# Nanobody design against a Pontibacter collagen-like protein

The target is a collagen-like protein from Pontibacter, possibly a single domain of it. The site spans several strands, a short helical stretch and an acidic loop.

Target sequence: MVLAIALGHTACEGDEGPPGPAGAAGAQGPAGPAGPQGQPGESGAARVLDFSVDFEADTAGNYSTGINFAETENFDLTILDSDVVLVYALAGAIDDPEDPESSLLFWSPLPQTYNLEGGGTATYNYAYSRLFLFLFLQSGANLADFPALTDDQVFRLVVVPGDLLNGRKANPTVDLNNYEEVIKYYNIDDSVVRKIQVK

Starting binder, a 116-residue nanobody (VHH): EVQLVESGGGLVQAGGSLRLSCAASGSISSALRMGWYRQAPGKQRVVVASIYFDGYIYYSNSVKGRFTISRDNAKNTVYLQMNSLKPEDTAVYYCWLRTKSLVDYWGQGTQVTVSS

Folding the sequences together gives this model.
Amino acid sequence: MVLAIALGHTACEGDEGPPGPAGAAGAQGPAGPAGPQGQPGESGAARVLDFSVDFEADTAGNYSTGINFAETENFDLTILDSDVVLVYALAGAIDDPEDPESSLLFWSPLPQTYNLEGGGTATYNYAYSRLFLFLFLQSGANLADFPALTDDQVFRLVVVPGDLLNGRKANPTVDLNNYEEVIKYYNIDDSVVRKIQVK
Amino acid sequence: EVQLVESGGGLVQAGGSLRLSCAASGSISSALRMGWYRQAPGKQRVVVASIYFDGYIYYSNSVKGRFTISRDNAKNTVYLQMNSLKPEDTAVYYCWLRTKSLVDYWGQGTQVTVSS
Repeated sequence: MVLAIALGHTACEGDEGPPGPAGAAGAQGPAGPAGPQGQPGESGAARVLDFSVDFEADTAGNYSTGINFAETENFDLTILDSDVVLVYALAGAIDDPEDPESSLLFWSPLPQTYNLEGGGTATYNYAYSRLFLFLFLQSGANLADFPALTDDQVFRLVVVPGDLLNGRKANPTVDLNNYEEVIKYYNIDDSVVRKIQVK
Repeated sequence: EVQLVESGGGLVQAGGSLRLSCAASGSISSALRMGWYRQAPGKQRVVVASIYFDGYIYYSNSVKGRFTISRDNAKNTVYLQMNSLKPEDTAVYYCWLRTKSLVDYWGQGTQVTVSS
């Protein structure tokens, strides 16, 4: 049985009313760099990228995959130690009520746990540094039985430069677990997000 | 609720071509992803190719450049054109569909046998 995801996130209700600049709303917002200048690799703006991976079992049956940023073709992002890397899984979609030929996507932050057909769970999680992103799929079940969870899995990466986080030190109220707050607060244009296949 | 029926499998010589079809009982325009998996004798079922609602296409490394996935929303059908077939492509091929609610449906499978 494929996971029928009724995502039950236990998100703390964060403070409302960021004191800040509430960027552009809606689809036509600016994309790409609007941040400060002088950083190597245009690091002054938040960036977004979709990627697909295959999780592979090690000899103990643990499923993981890794992205070496420098060696991954078409990744094309430079990540600094001061940056925050956020990874979201697709939680579902509906027909876009404003454009019925399109879809409105729902993104949930990792870690995400799914119920398995036949019992048990599987949890996606990640870890990162300036050089690598590792993704892990943790389960007590034999995940070889669940190829739709291990093969061709798509995630959304959001990179928030440390400069933006420091500029918001006046107790920022953005809930980084809430994808819609993140894209709104950091003025990320997610109307068209490039997607790469990590090999 | 969605039924998937594969067709087009069979026996073919190495280097040959086949085209698999998968007819869906409901509109595929509402699917999040559709695609093909295969299971060789004694092996795990693995992805071959998939196509997303926005047109993004994934191929496994073993088939990239040889196989082409496509869909026809008006016919509620997804296709897999398989060229330059190798004996290693011998498997049961399964059509697969993931709904926008992340519910998966599988076809019954169609056998492809590539003789040397």

All structures and binding effects here come from computation, and none is an experimental measurement. Numbering runs sequentially along each chain rather than following an antibody scheme. Substitutions are always in the binder, and target residues are marked as such. Each design is built on the current lead, initially the starting binder, and compared with it.

## The CDR3 stem and the CDR2 aromatics

The first design is V103→I + D104→S, in CDR3. V103 has no steady target contact, and D104 only grazes target A148. The variant's predicted interaction loses a great deal of strength against the starting binder. The pose shifts, while I103 stays clear of the target and S104 still just grazes it. Direct contacts do not explain the loss, which may reflect a change in loop shape.

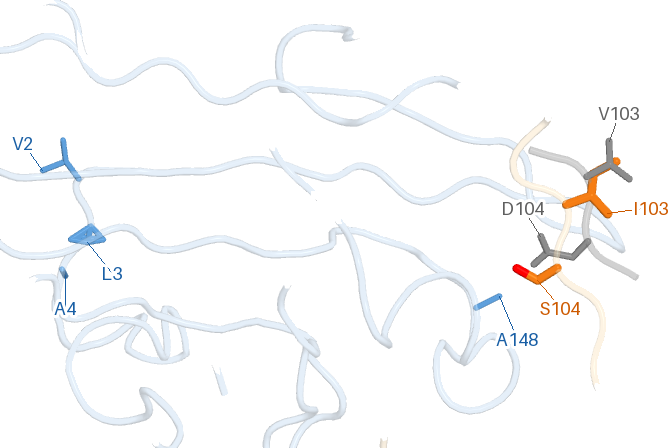
V103→I + D104→S with target V2, L3, A4 and A148, showing old side chains in gray, new ones in orange and target residues in blue. Only one of the repeated predictions is pictured each time, with dashes for its possible hydrogen bonds; the discussion ignores those that don't recur across predictions.

Y56→R replaces a CDR2 tyrosine that packs against target K195. The substitution is predicted to weaken binding sharply. R56 still lies against that lysine, in a shifted pose, and bringing two positive charges together is a plausible cause.

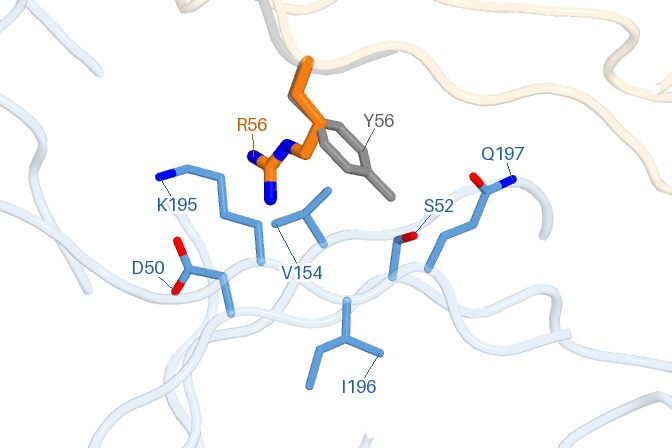
Y56→R with target D50, S52, V154, K195 and Q197.

Y52→M removes a CDR2 ring that hydrogen-bonds to target D152 and packs against target V154. The likely effect is that binding gets stronger, and this design becomes the current lead. M52 has no steady target contact, but the pose shifts and binder Y37 and W106 gain packing on target A148. A slimmer, flexible side chain may let the nanobody settle better against the helical stretch, outweighing the lost hydrogen bond.

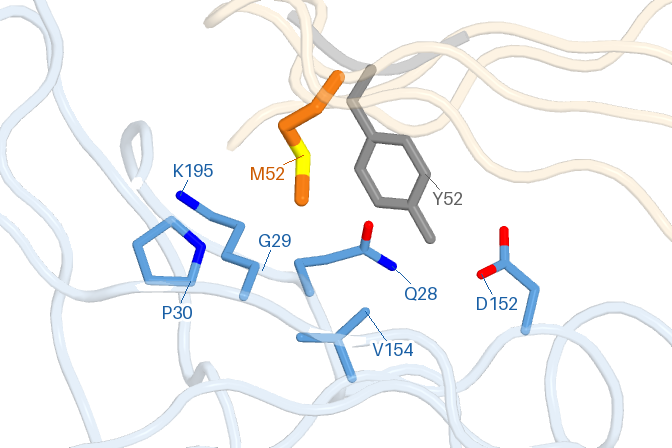
Y52→M with target D152, V154 and K195.

## The target strands around L90 and S103

L32→Y + L102→S alters two leucines: L32 in CDR1 rests on target L90, and L102 in CDR3 on target A91 and G92. The modelled interaction loses strength against the current lead. Y32 still meets target L90, but S102 only brushes target A91, and binder W106 leaves target A148 as the pose shifts. Reduced nonpolar cover over the strand is a reasonable explanation, though either substitution could contribute.

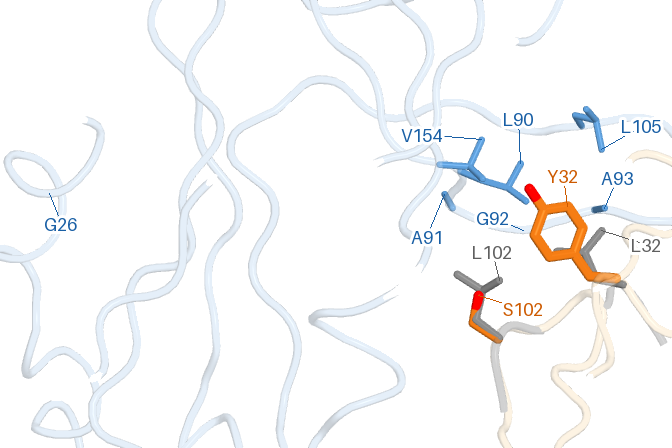
L32→Y + L102→S with target L90, A91, G92, A93 and L105.

F53→T + Y56→S exchanges two CDR2 aromatics for small hydroxyl side chains. F53 packs against target S103 and L105, and Y56 against target K195. The pair improves predicted binding and joins M52 in the current lead. T53 hydrogen-bonds to target S103, S56 makes only slight contact with target K195, and in the shifted pose M52 reaches target L90 and L105. Less bulk appears to let the methionine find a nonpolar patch, but the gain cannot be divided between the two substitutions.

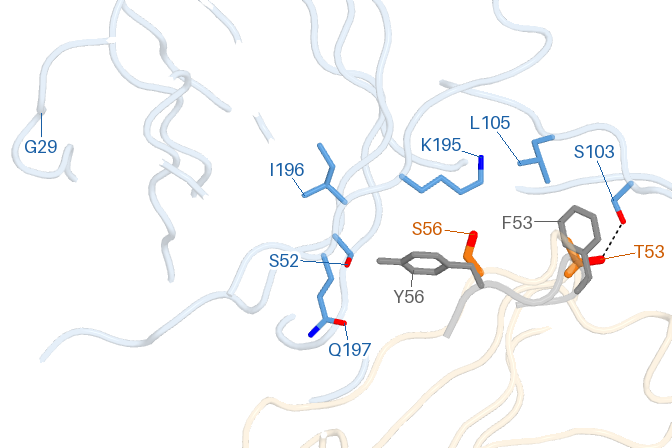
F53→T + Y56→S with target S103, L105, K195 and Q197.

T53→P + D104→S changes the threonine bonded to target S103 and the aspartate at the edge of target A148. The expected effect is that binding gets much weaker. No reliable pose emerges, so there are no new contacts to read. Proline lacks the hydroxyl and restricts the backbone, which could disturb CDR2, but D104→S also appears in the first design and may share responsibility.

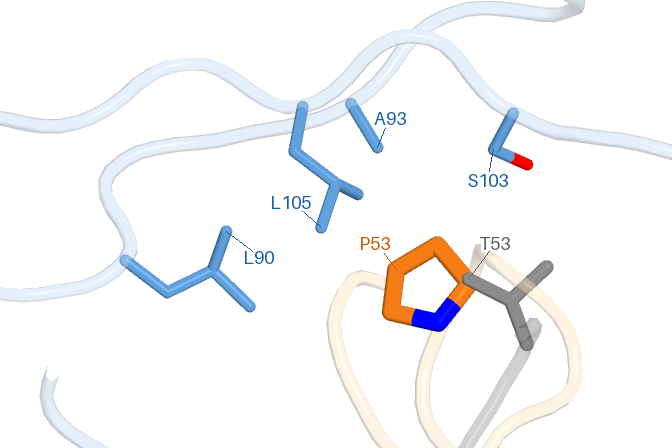
T53→P with target L90, A93, S103 and L105.

## The acidic loop at target D152

In R33→N + V103→S, the CDR1 arginine being replaced forms a salt bridge with target D152 and a hydrogen bond to its backbone. V103 has no steady contact. The variant's computed interaction is weaker than the current lead's. The nanobody adopts a different pose, with N33 against target G92 and bonded to the backbone of target A93, while S103 of the binder stays free. A short, neutral amide cannot reproduce the salt bridge, whose loss probably helps release the original pose.

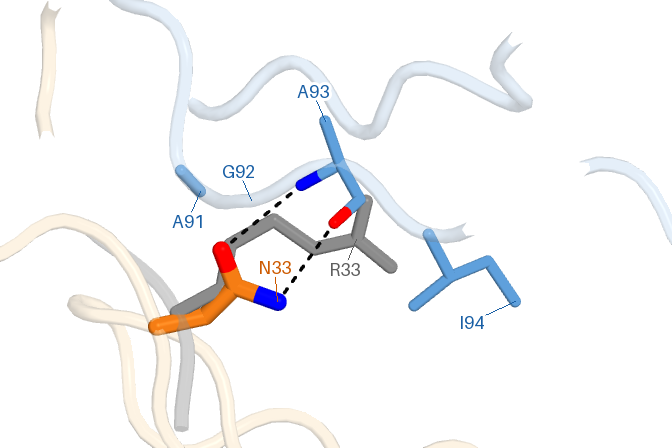
R33→N with target A91, G92, A93 and I94, the old binder laid onto the new pose.

S50→H + Y58→N changes two more neighbors of target D152, both in CDR2. S50 hydrogen-bonds to it, while Y58 packs against target D54, D152 and Q197 and hydrogen-bonds to target D54. The pair is predicted to improve binding, and both substitutions pass into the current lead.

H50 keeps the hydrogen bond to target D152 and adds packing against it. N58 gives up target D54, bonds to target S52 and D152, and still packs against target D152 and Q197. The pose shifts, and binder V47 loses its packing on target D152. A fuller set of polar partners around the aspartate probably accounts for the gain, although neither substitution is tested alone.

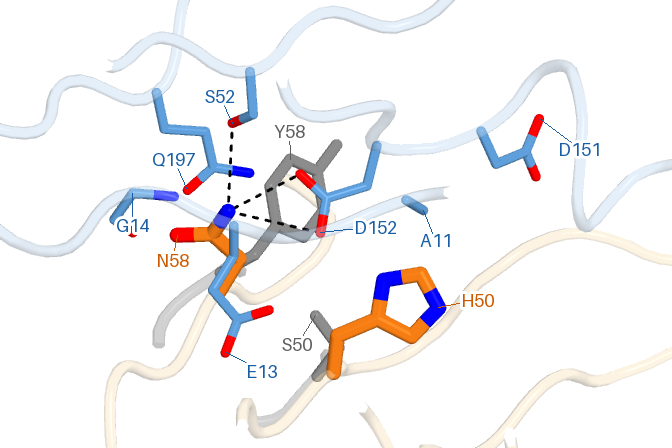
S50→H + Y58→N with target S52, D151, D152 and Q197.

## CDR1, CDR3 and the flanks of CDR2

D104→Y puts a large ring in place of the aspartate that grazes target A148. The likely effect is that binding gets weaker. Y104 only skims target F146, while binder R98 loses its hydrogen bond to the backbone of target A148 and M52 loses target L105. This single substitution shows that position 104 matters despite its slight contact. Perhaps the aspartate helps position R98 or shape CDR3.

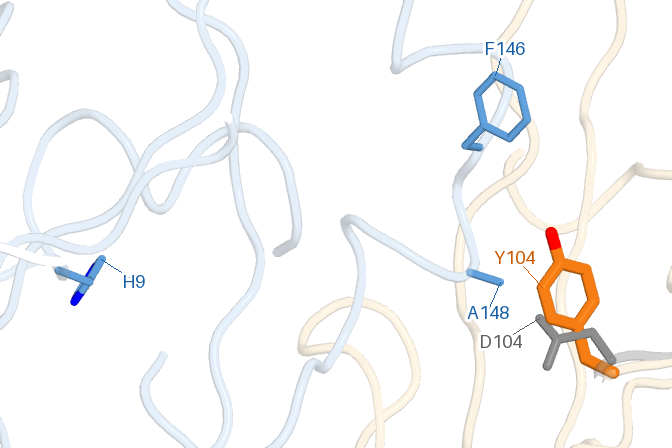
D104→Y with target H9, F146 and A148.

L32→F + S101→G changes the leucine on target L90 and a CDR3 serine with no steady contact. The predicted interaction loses strength against the current lead. F32 reaches more of the target, touching L90, A93 and L105, but the pose shifts, M52 leaves target L105 and T53 loses its bond to target S103. The ring may take room that CDR2 needs, and G101, which makes no steady contact, may loosen CDR3. Extra contacts at one position need not help the whole interface.

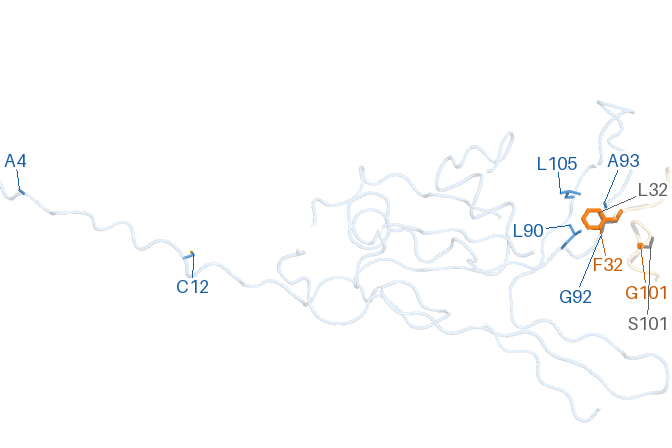
L32→F + S101→G with target L90, G92, A93 and L105.

R33→N + S101→R removes the arginine paired with target D152 and introduces one at the noncontacting position 101. The combination greatly weakens modelled binding. The pose is again different, with N33 bonded to the backbone of target A93 and R101 only just reaching target D152. A positive charge elsewhere seems unable to replace a well-placed salt bridge, and the change at 101 may carry its own cost.

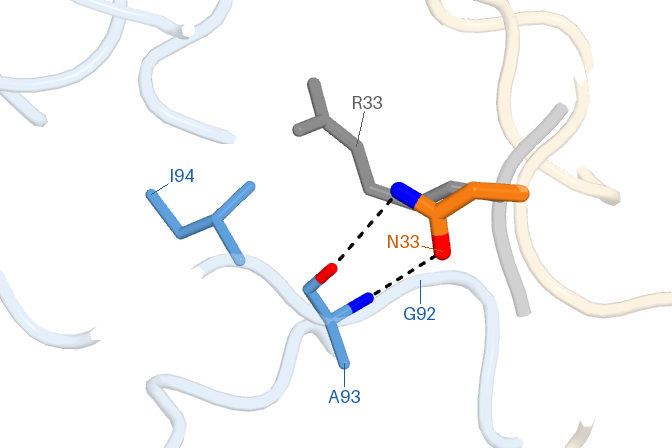
R33→N with target G92, A93 and I94, the old binder laid onto the new pose.

S101→F changes only that serine, which has no steady partner on the target. The expected effect is that binding gets far weaker. The complex cannot be placed with confidence, and no lost side-chain contact explains why. Serine may support a CDR3 conformation that the replacements tried here do not.

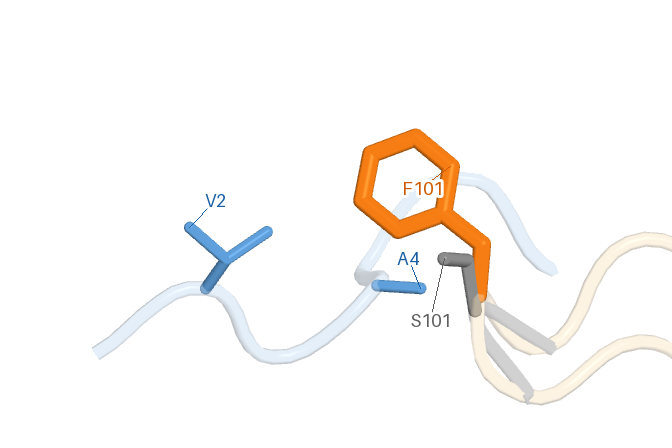
S101→F with target V2 and A4, the variant laid onto the earlier design's pose.

L32→G + I57→D removes the side chain resting on target L90 and puts a charge at I57, a CDR2 residue without steady target contact. The variant's predicted interaction falls far below the current lead's, and no dependable pose is found. Glycine would leave the nonpolar patch uncovered, while aspartate could unsettle CDR2. Their effects cannot be separated.

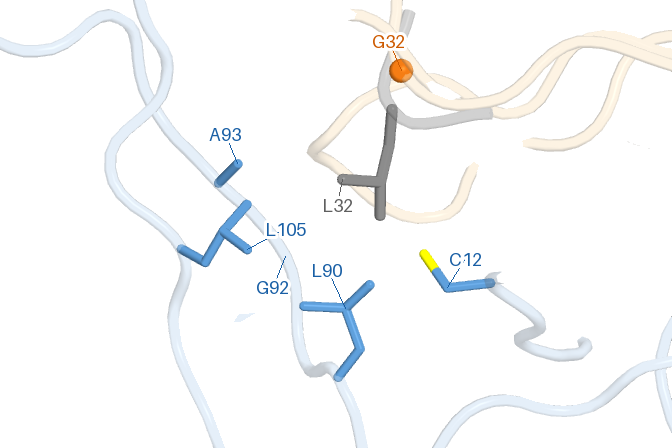
L32→G with target L90, G92, A93 and L105, the variant laid onto the earlier design's pose.

I51→R + S56→Y alters a CDR2 isoleucine with no steady contact and restores tyrosine where serine brushes target K195. The pair has essentially no effect on predicted binding, so the current lead keeps I51 and S56. R51 makes no steady contact, Y56 packs against target K195 again, and M52 loses target L105. These changes may offset one another. Position 56 appears to accept either neutral residue, which fits charge rather than size as the trouble with arginine there.

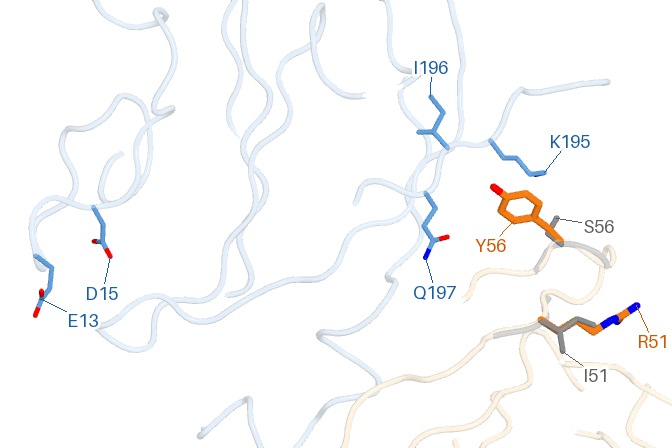
I51→R + S56→Y with target E13, D15, K195, I196 and Q197.

L32→K replaces the leucine on target L90 with a charged residue. The likely effect is that binding gets much weaker. No trustworthy pose results, but burying an amino group against a nonpolar patch would be costly. This fits a preference for a hydrophobic side chain at 32.

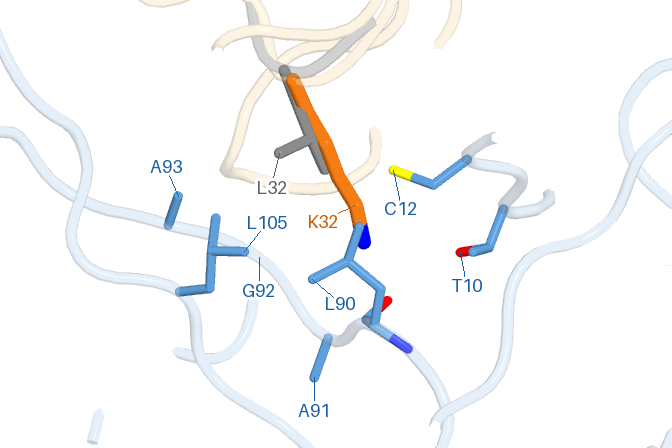
L32→K with target L90, A91, G92, A93 and L105, the variant laid onto the earlier design's pose.

L102→F + D104→T changes the leucine lying over target A91 and G92, along with the aspartate near target A148. The computed interaction loses much of the current lead's strength, and the pose is left uncertain. A rigid ring may fit this stretch of strand less well than leucine. However, every design lacking D104 scores lower in the predictions, so the ring cannot be singled out.

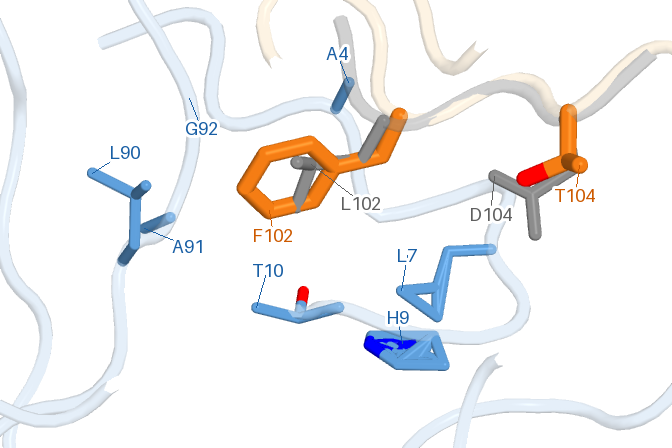
L102→F + D104→T with target L90, A91 and G92, the variant laid onto the earlier design's pose.

## The helical stretch at target A148

R98→S shortens the CDR3 residue that hydrogen-bonds to the backbone of target A148. It is predicted to weaken binding severely. S98 scarcely reaches that alanine, and the pose shifts. Binder R33 takes up a bond to the backbone of target A148 but loses its salt bridge to target D152. Binder Y37 and Q44 lose their packing on target A148 and A144, respectively, and new contacts from L32 to target G92 and M52 to target D152 do not compensate. R98 therefore seems to keep the wider interface aligned.

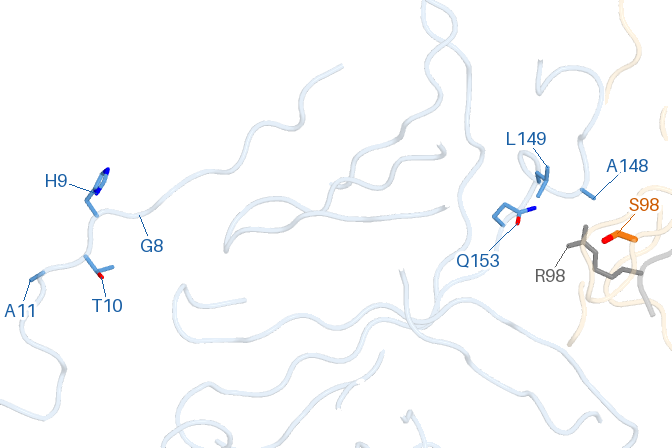
R98→S with target A148, L149 and Q153.

R98→Y offers a large, neutral side chain in place of the same arginine and its bond to target A148. The expected effect is that binding gets far weaker, with no convincing pose. Together with the serine result, this suggests that neither a hydroxyl nor bulk replaces arginine's reach and charged hydrogen-bond donors.

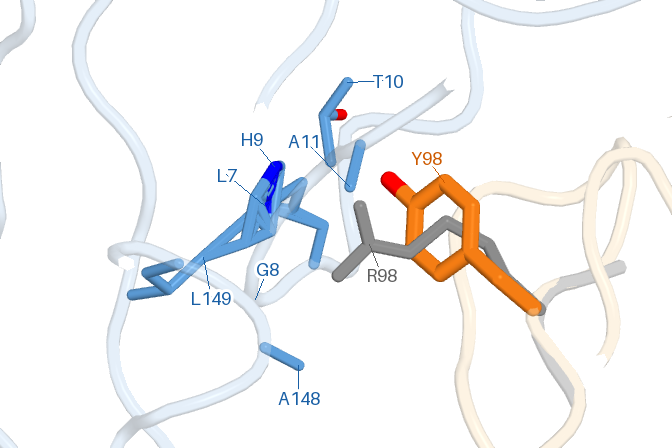
R98→Y with target A148 and L149, the variant laid onto the earlier design's pose.

## What this target wants from a binder

The best design overall carries S50→H + Y52→M + F53→T + Y56→S + Y58→N, all in CDR2. Its predicted binding is far stronger than the starting binder's, and its interface is modelled with confidence.

Final sequence: EVQLVESGGGLVQAGGSLRLSCAASGSISSALRMGWYRQAPGKQRVVVAHIMTDGSINYSNSVKGRFTISRDNAKNTVYLQMNSLKPEDTAVYYCWLRTKSLVDYWGQGTQVTVSS

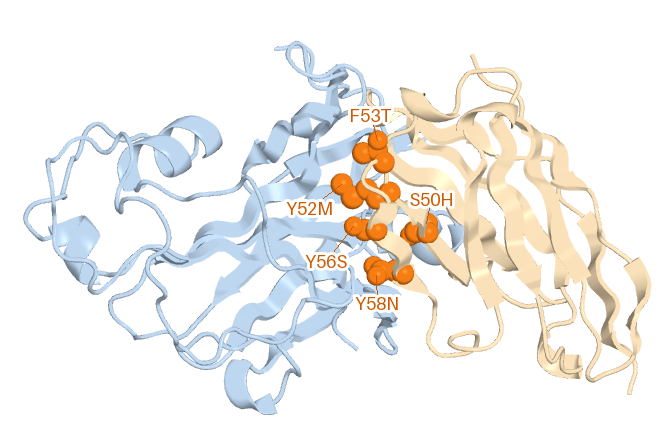
The final complex, with the target in pale blue, the binder in pale orange and side chains that differ from the start as orange spheres.

The predictions favor surrounding target D152 with a positive charge and hydrogen-bond partners, supplied by binder R33, H50 and N58. They also favor arginine at 98 for the backbone of target A148. On the strands, they favor nonpolar, nonaromatic side chains: binder L32 on target L90, M52 on target L90 and L105, and L102 on target A91 and G92. The preferred CDR2 is less aromatic than the original, with a small polar T53 facing target S103 and a neutral residue at 56.

Other modelled contacts are never varied, so their importance is untested. Binder K100 engages target A93, I94, D95 and S103, and binder D54 pairs with target K195. Binder V47 and Y59 make backbone hydrogen bonds to target D151 and Q197, respectively, while binder Y37, Q44, R45 and W96 cover the helical stretch.

The predictions argue against a positive charge at 56, a charge at 32 and the loss of R98. Paired substitutions also caution against replacing R33, using glycine or a ring at 32, or placing proline at 53. Binder S101 and D104 are best retained, since predicted binding is sensitive to both even though they contribute little or no direct contact.